Binder design against a putative pre-16S rRNA nuclease

The target is a putative pre-16S rRNA nuclease from Actinomycetota.

Target sequence: MITKGRRLALDYGLVRIGVAVSDPDGQFVFPVTTLDSSDWESGLSDLIVEYSPVTLYIGYPITLTGNVGSAANLARDFAIEVSEKFHGPIRLIDERLSTKSAAMQLRDGGKREREARKEIDAVAASVLLEQALMTEKNTGQLAGSEIS

Starting binder sequence: QRQYRRISAFGIRLLVEAIFKRRGEIDEDSKRAYAEGFREHFGEAAAEEFKKQFELERERRRRAQ

Predicted complex (target, then binder):
């Protein structure tokens, strides 16, 4: 059974973490901010206080062969650390195609400044979250997989 | 509520393009509700920019068909 309320999505990367949030009914997604992957704990805690999410979705890249890559291992380790600060459901989502597709289209436009790259990351997190919400609607279950 | 988060016209365009790619053309009631969410999170100017970018993307896709 899916708990009603806002969802928060984290698009984990080695340098930056894009963040998006849903409305309480889970119908719309909004890019929120981008966190530094080396200094994220207080920022995430502040976001959890601000939005009171009922579920967290974390991007979890997997190779085309299904093997877990080094970035995917780091994302799983990150999710375990997040679980120490957030006690609701945390779901890992394979974002190989949807995140790269959106970002690739925007990067074809040329050179980007730091602020634009942050916005691209936050929008990518919102794409991840919208896909998760569609899965919830279509299946009646949370998207993605459990940490363990 | 106490203050709005910031988003540029570029960020709004990115989100609108992603909406069309994943959901197709959403109906007017859904567009209006989305714009209200933009107003709540980012303020009036962003909500108007969202509606503007939505119409531009709708027209762009019509021309491509």
């Amino acid at each position: 059974m899916i708990t009603k309320g806002r969802r928060l999505a984290l698009d984990y990367g080695l340098v930056r973490i894009g963040v998006a949030v849903s409305d309480p009914d889970g119908q719309f997604v909004f890019p929120v901010t981008t966190l530094d992957s080396s200094d994220w704990e207080s920022g995430l805690s502040d976001l959890i206080v601000e939005y009171s999410p009922v579920t967290l979705y974390i991007g979890y890249p997997i190779t085309l062969t299904g093997n877990v890559g080094s970035a995917a291992n780091l994302a799983r380790d990150f999710a375990i650390e997040v679980s120490e600060k957030f006690h609701g459901p945390i779901r890992l989502i394979d974002e190989r195609l949807s995140t790269k597709s959106a970002a690739m289209q925007l990067r074809d436009g040329g050179k980007r400044e730091r602020e634009a790259r942050k916005e691209i990351d936050a929008v990518a997190a919102s794409v991840l979250l919208e896909q998760a919400l569609m899965t919830e609607k279509n299946t009646g279950q949370l998207a993605g997989s459990e940490i363990s | 509520q106490r203050q709005y988060r910031r988003i540029s016209a570029f960020g709004i365009r990115l989100l609108v393009e992603a909406i069309f790619k994943r959901r197709g053309e959403i109906d007017e009631d859904s567009k209006r509700a989305y714009a209200e969410g933009f107003r709540e999170h980012f303020g009036e100017a962003a909500a108007e920019e969202f509606k503007k970018q939505f119409e531009l993307e709708r027209e762009r896709r019509r021309r491509a068909q």

All structures and outcomes described here are computed predictions, and none has been measured in an experiment.

1. Tyr4→Lys/Arg6→Pro/Gly11→Ala/Tyr34→Arg in the binder is predicted to strongly destabilize the complex relative to the starting design, which remains the baseline. Binder Tyr34, on helix 2, lies against target Phe28 and Phe30 and hydrogen-bonds to the backbone of target Val29. Arginine keeps only Phe28 and adds a salt bridge to target Glu130. Binder Ala11 rests against target Glu119, where glycine made a backbone hydrogen bond, and loop positions 4 and 6 have no stable contact before or after. Losing the aromatic ring may contribute, but the replacements are not separated.

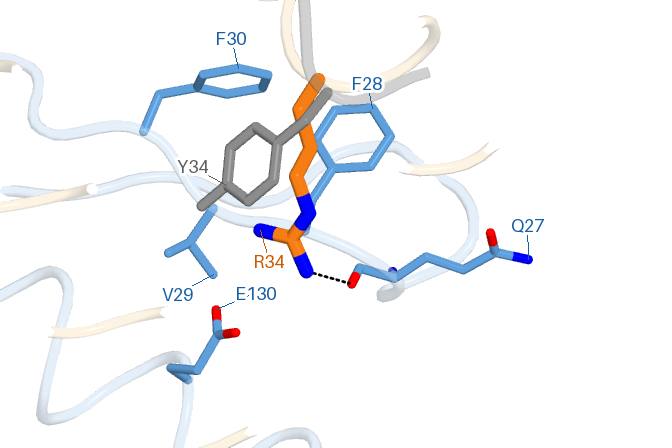
Binder Tyr34→Arg, with the old side chain in gray, the new one in orange, and target Gln27, Phe28, Val29, Phe30 and Glu130 in blue. The close-ups each come from a single predicted structure, whose polar contacts are dashed; a bond that most other predictions lack is treated as absent in the text.

2. The Arg5→Trp/Arg23→Tyr mutant is much less likely to bind, by the model. In the baseline, binder Arg5 touches target Val32, forms a salt bridge with Glu50 and hydrogen-bonds to Tyr51. Binder Arg23 pairs with target Glu130 and hydrogen-bonds to the Gln27 backbone. The mutant cannot be placed reliably on the target, so its contacts are unknown, although neither aromatic residue can supply a salt bridge.

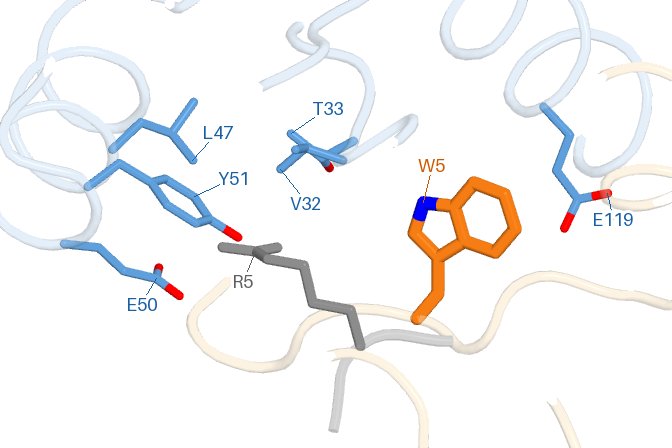
Binder Arg5→Trp, with the mutant overlaid on the baseline pose, near target Val32, Leu47, Glu50 and Tyr51.

3. With Phe10→Leu/Tyr34→Arg, computed binding goes down sharply. Binder Phe10, on helix 1, sits against target Ile120, whereas leucine finds no lasting partner. Binder Arg34 again gives up target Phe30 and Val29 for a salt bridge to Glu130. Both helices lose hydrophobic contact, and a new salt bridge from binder Arg2 to target Glu50 apparently does not compensate.

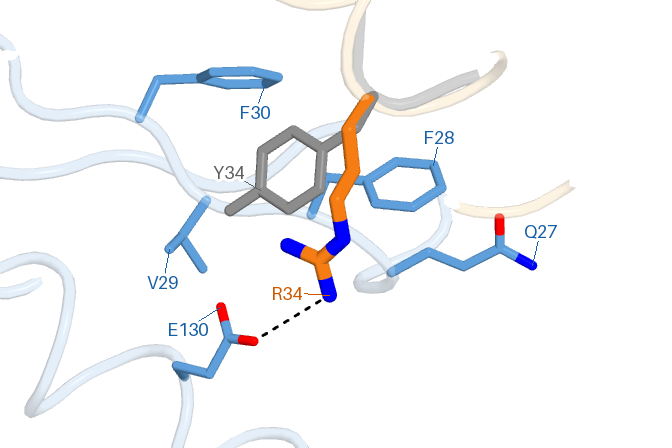
Binder Tyr34→Arg beside target Phe28, Val29, Phe30 and Glu130.

4. Gln22→Arg's reverse, Arg22→Gln, is predicted to stabilize the complex and becomes the baseline. On binder helix 1, arginine lies against target Val127 and Gln131 and hydrogen-bonds to the latter. Glutamine instead bonds to the Val127 backbone and touches target Glu130. The gain belongs to this single replacement, perhaps because a shorter, neutral amide fits more easily against the target helix.

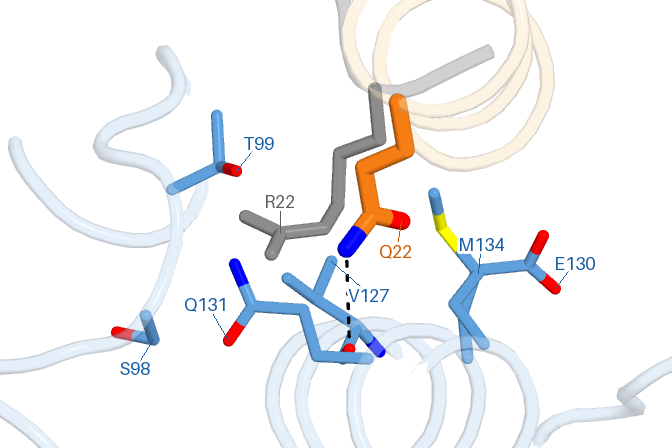
Binder Arg22→Gln near target Val127, Glu130, Gln131 and Met134.

5. Arg23→His/Tyr34→Phe is predicted to be very harmful. Binder His23 hydrogen-bonds to target Glu130 but lacks arginine's salt bridge and its bond to the target Gln27 backbone. Binder Phe34 still meets target Phe28 and Phe30, but has no hydroxyl to offer the Val29 backbone. Binder Gln22 also loses its bond to target Val127. The lost polar contacts are a plausible cause, though neither replacement can be blamed alone.

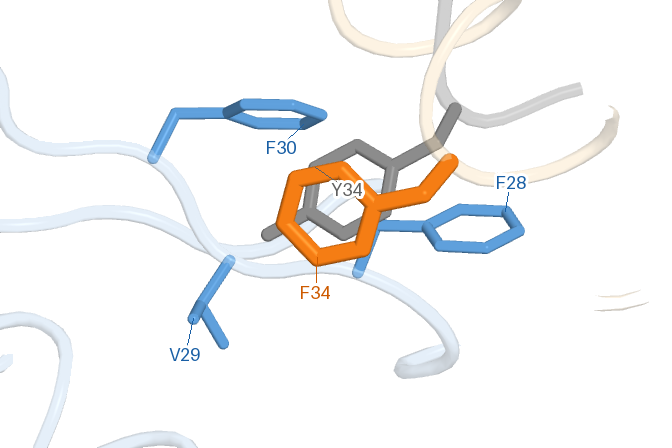
Binder Tyr34→Phe with target Phe28, Val29 and Phe30.

6. Leu14→Gln/Lys21→Ala/Gln22→Glu/Phe38→Pro is predicted to be highly deleterious. Binder position 14 keeps only faint contact with hydrophobic target residues, and Ala21 loses lysine's contact with target Ser101. Binder Glu22 hydrogen-bonds to target Gln131 in place of the Val127 backbone and brings a negative charge beside Glu130. Binder Pro38 still touches target Phe30, but proline lacks a backbone amide hydrogen and may weaken helix 2.

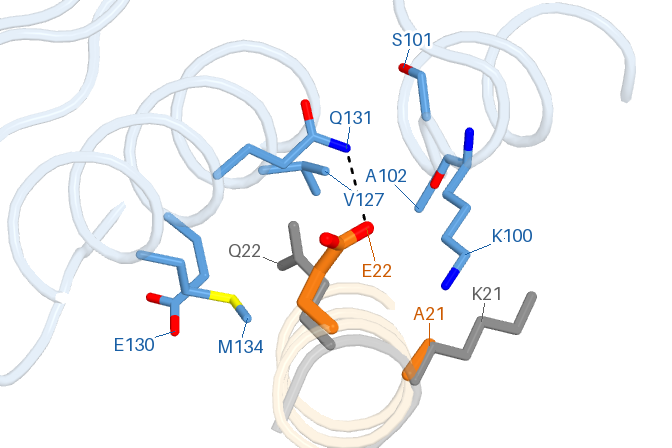
Binder Gln22→Glu and Lys21→Ala near target Ser101, Val127, Glu130 and Gln131.

7. Computed binding goes up with Ala18→Ser/Ala33→Leu, and both replacements join Gln22 in the baseline. Binder position 18 only grazes target Val127 in either form, and position 33 touches target Phe28 in both. Binder Gln22 loses its hydrogen bond to the target Val127 backbone. Leucine may cover the Phe28 ring better than alanine does, but the contacts do not clearly explain the gain.

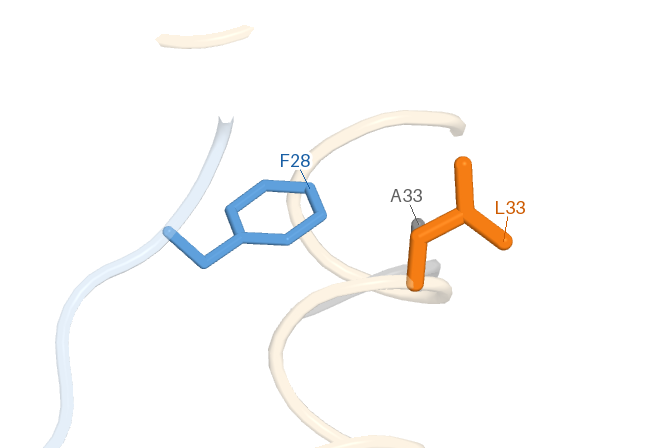
Binder Ala33→Leu next to target Phe28.

8. Leu15→Phe/Lys21→Pro/Leu33→Val/Tyr34→Arg is predicted to destabilize the complex. Binder Phe15 keeps leucine's contact with target Pro31 and also reaches Val29, Val123 and Ser126, while binder Val33 retains target Phe28. However, binder Arg34 loses target Val29 and Phe30, and binder Pro21 drops light contacts with target Ser101 and Gln105. These losses, or the strain of a proline in helix 1, may outweigh the added packing.

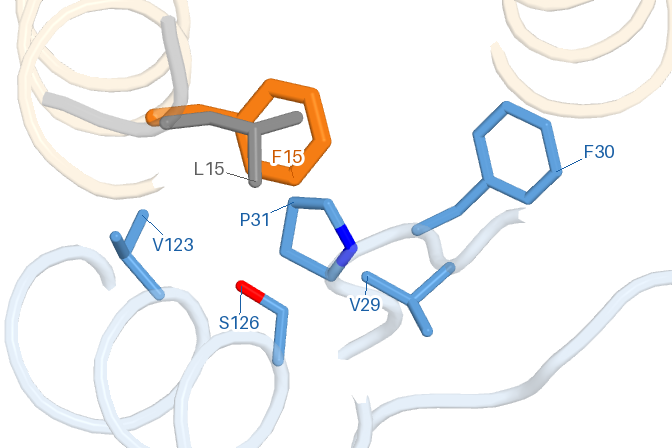
Binder Leu15→Phe among target Val29, Phe30, Pro31, Val123 and Ser126.

9. Arg5→Ile/Ile7→Glu/Leu15→Ala/Gln22→Thr gives a mutant far less likely to bind, by the model. The binder shifts, and its Ile5 meets target Pro31 and Glu119, leaving behind the polar links to Glu50 and Tyr51. Binder Glu7 has no stable partner, Ala15 still touches target Pro31, and Thr22 keeps only target Val127. Hydrogen bonds from binder Ser8 and Gly11 to target Glu119, and from binder Tyr34 to target Val29, are also lost, so the disruption spreads beyond the replaced sites.

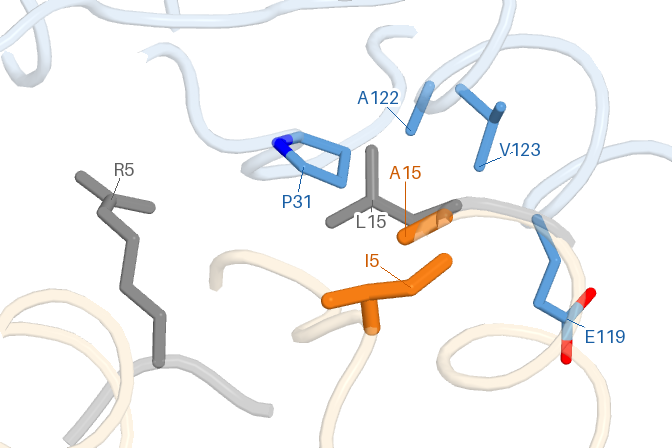
Binder Arg5→Ile and Leu15→Ala, with the old binder overlaid on the new pose, near target Pro31, Glu119, Ala122 and Val123.

10. The helix 1 charge swap Arg13→Glu/Glu17→Arg sends computed binding steeply down. Neither original residue has a stable target contact in this baseline. Afterward, binder Arg17 just brushes target Ala103, and binder Tyr34 loses its packing against target Val29. These small changes do not account for so large a drop.

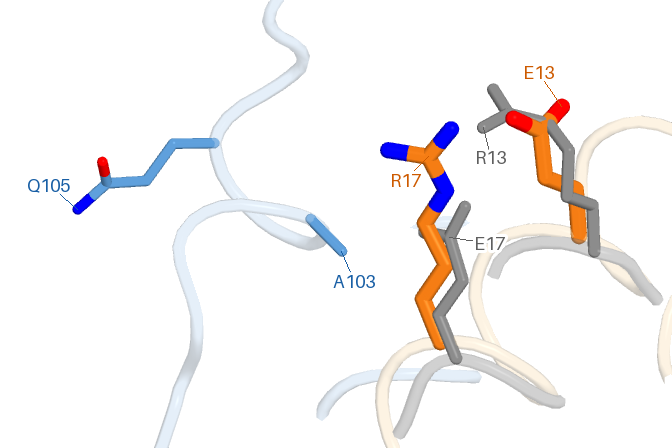
Binder Glu17→Arg and Arg13→Glu with target Ala103 and Gln105.

11. Phe10→Leu/Tyr34→Met is predicted to destabilize the complex greatly. As in mutant 3, binder Leu10 fails to keep the contact with target Ile120. Binder Met34 holds target Phe28 but loses Val29 and Phe30, and binder Leu14 comes away from target Val123. Both new side chains are hydrophobic, which suggests that ring shape and reach matter too.

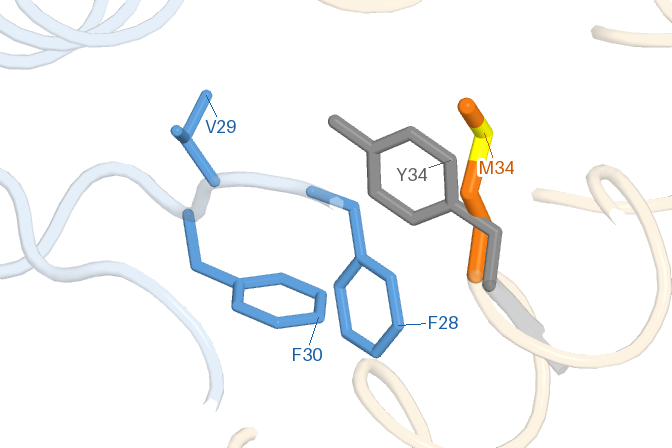
Binder Tyr34→Met beside target Phe28, Val29 and Phe30.

12. Tyr34→Met alone is predicted to be harmful. Methionine again touches only target Phe28, giving up packing against Val29 and Phe30 and the Val29 backbone hydrogen bond. This isolates a cost of replacing the tyrosine. The drop is smaller than in mutant 11, implying that Phe10→Leu adds its own penalty there.

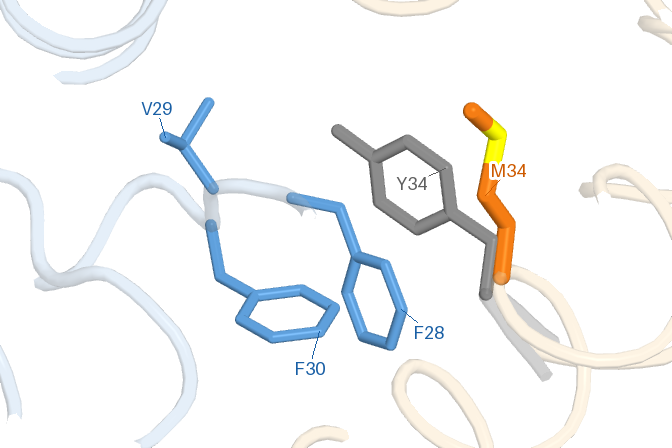
The single binder replacement Tyr34→Met with target Phe28, Val29 and Phe30.

13. For Arg5→Leu/Gln22→Tyr, the predicted effect is strongly deleterious. Binder Leu5 touches target Pro31, Val32, Lys118, Glu119 and Ala122, but cannot make arginine's polar links to Glu50 and Tyr51. Binder Tyr22 lies along target Glu130, Gln131 and Met134, without glutamine's Val127 contact or its hydrogen bond to Gln131. Broader packing seems a poor substitute for these specific interactions.

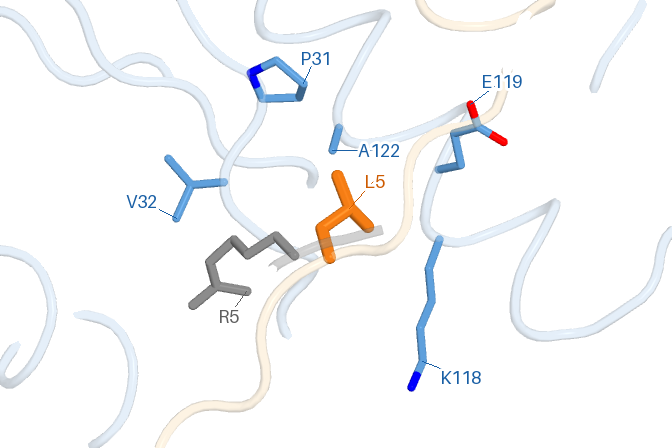
Binder Arg5→Leu, with the old binder overlaid on the new pose, among target Pro31, Val32, Lys118, Glu119 and Ala122.

14. The Gly11→Val/Arg23→Lys mutant is, by the model, much less likely to bind. Binder Val11 exchanges a backbone hydrogen bond to target Glu119 for packing against it. Binder Lys23 preserves the salt bridge to target Glu130 but not the bond to the Gln27 backbone. Binder Tyr34 also switches its hydrogen bond from target Val29 to Glu130. That rearrangement, or valine's low helix propensity, could contribute.

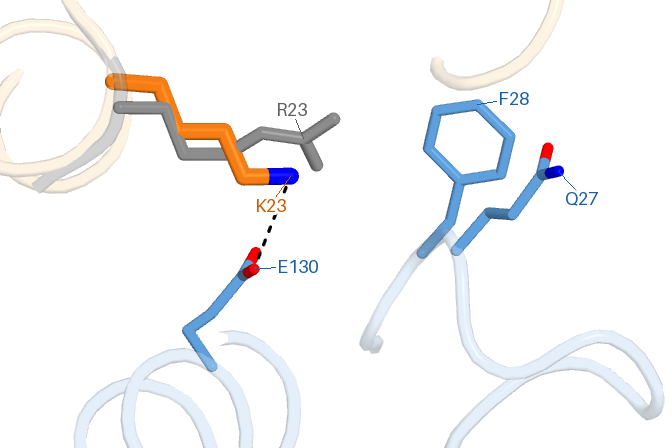
Binder Arg23→Lys near target Gln27, Phe28 and Glu130.

15. Phe10→Arg/Gln22→Arg is predicted to be severely harmful. Binder Arg10 loses the hydrophobic contact with target Ile120 and only skims Ala116 and Glu119. Binder Arg22 touches target Glu130 and Met134 but loses Val127 and the Gln131 hydrogen bond. The result agrees with the earlier preferences for Phe10 and Gln22, although their shares are unknown.

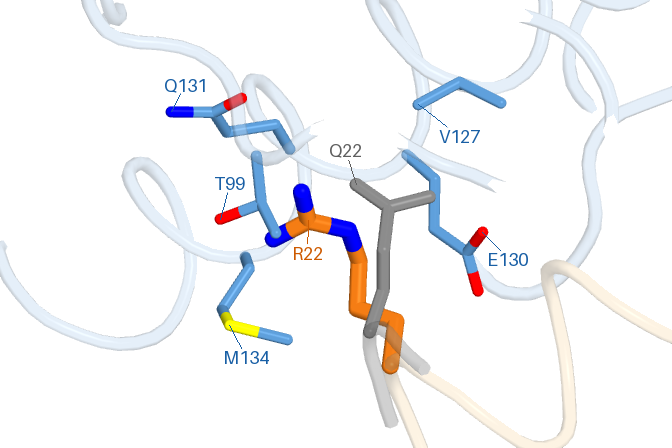
Binder Gln22→Arg with target Val127, Glu130, Gln131 and Met134.

16. With Tyr34→Thr, computed binding goes down by a wide margin. The short side chain makes only glancing contact with target Phe28 and Phe30 and loses Val29 altogether. A new hydrogen bond from binder His41 to target Tyr51 does not rescue it. Threonine fares worse than methionine, consistent with a need for enough bulk to cover this aromatic patch.

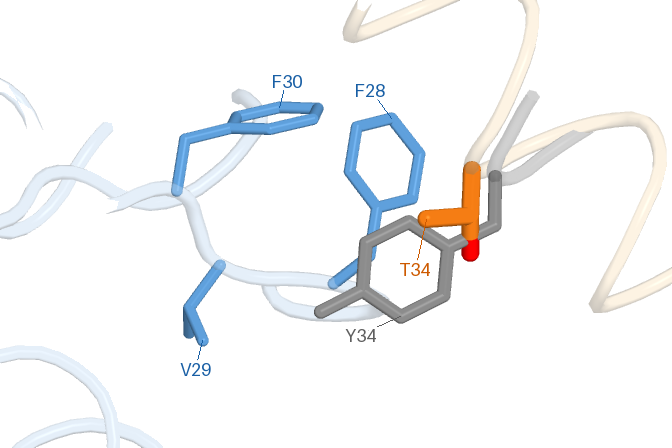
Binder Tyr34→Thr facing target Phe28, Val29 and Phe30.

17. Gly11→Leu/Leu15→Phe/Arg23→His/His41→Leu is predicted to be beneficial, and all four replacements enter the baseline. Binder Leu11 trades the backbone hydrogen bond to target Glu119 for packing against Pro31, Glu119 and Ala122, whereas alanine and valine reached only Glu119. Binder Phe15 stays on target Pro31, and binder Leu41 adds target Val21 to Phe30 and Tyr51. Binder His23 keeps only a hydrogen bond to target Glu130. Binder Arg5 leaves target Val32 and Tyr51 to lie against Leu47 and Glu50. Added hydrophobic burial plausibly outweighs the polar losses, but no single replacement can be credited, and Phe15 and His23 also appear in rejected mutants.

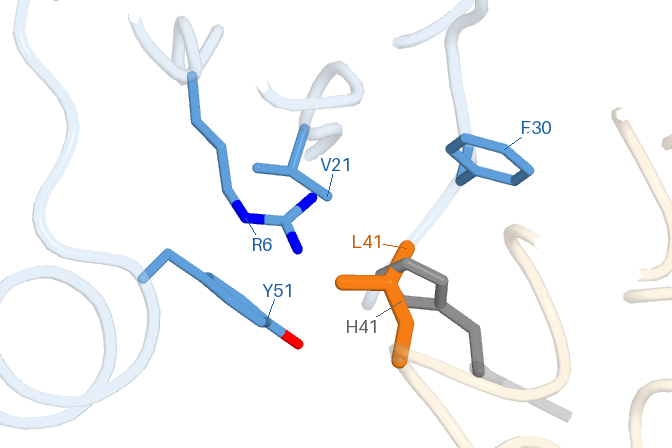
Binder His41→Leu among target Arg6, Val21, Phe30 and Tyr51.

Mutant 17 is the best design overall, with computed binding far above that of the start. It carries Gly11→Leu/Leu15→Phe/Ala18→Ser/Arg22→Gln/Arg23→His/Ala33→Leu/His41→Leu, and its interface is predicted with confidence.

Final binder sequence: QRQYRRISAFLIRLFVESIFKQHGEIDEDSKRLYAEGFRELFGEAAAEEFKKQFELERERRRRAQ

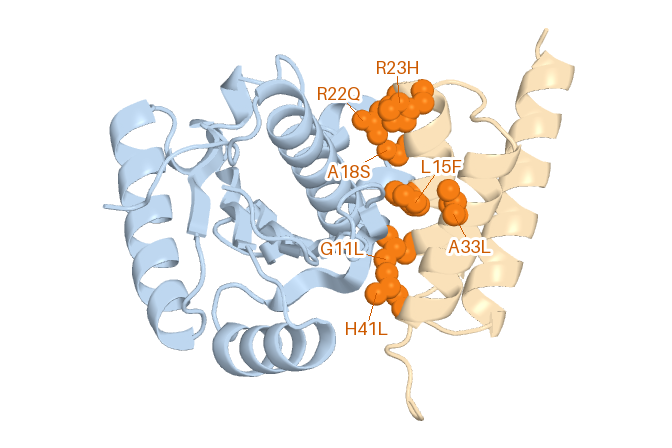
The whole final complex, with the target in pale blue, the binder in pale orange and the side chains that differ from the start as orange spheres.

The predictions favor a hydrophobic face on binder helix 2 that covers the target from Phe28 to Val32. Binder Leu33 meets target Phe28, binder Phe38 and Leu41 meet target Phe30, and binder Phe42 meets target Val32. The clearest preference is for tyrosine at binder position 34, spanning both target rings, although its hydrogen bond to target Val29 is not among the final contacts. Methionine and threonine each lower computed binding there, and every mutant with arginine or phenylalanine at that position also loses.

On helix 1, the predictions favor an aromatic Phe10, which ends up against target Ala116 and Glu119, and a neutral Gln22 beside target Val127. Large hydrophobic residues at binder positions 11 and 15 around target Pro31, and a hydrogen-bonding residue at 23 facing target Glu130, are supported only in combination. Charges complete the modelled interface, pairing binder Arg5 with target Glu50, binder Glu17 with target Arg112, and binder Glu40 with target Arg6.

The predictions argue against giving up the rings at binder positions 10 and 34. Less certainly, because these replacements come in groups, they also disfavor removing the charge of Arg5, swapping the charges at positions 13 and 17, and placing proline in either helix.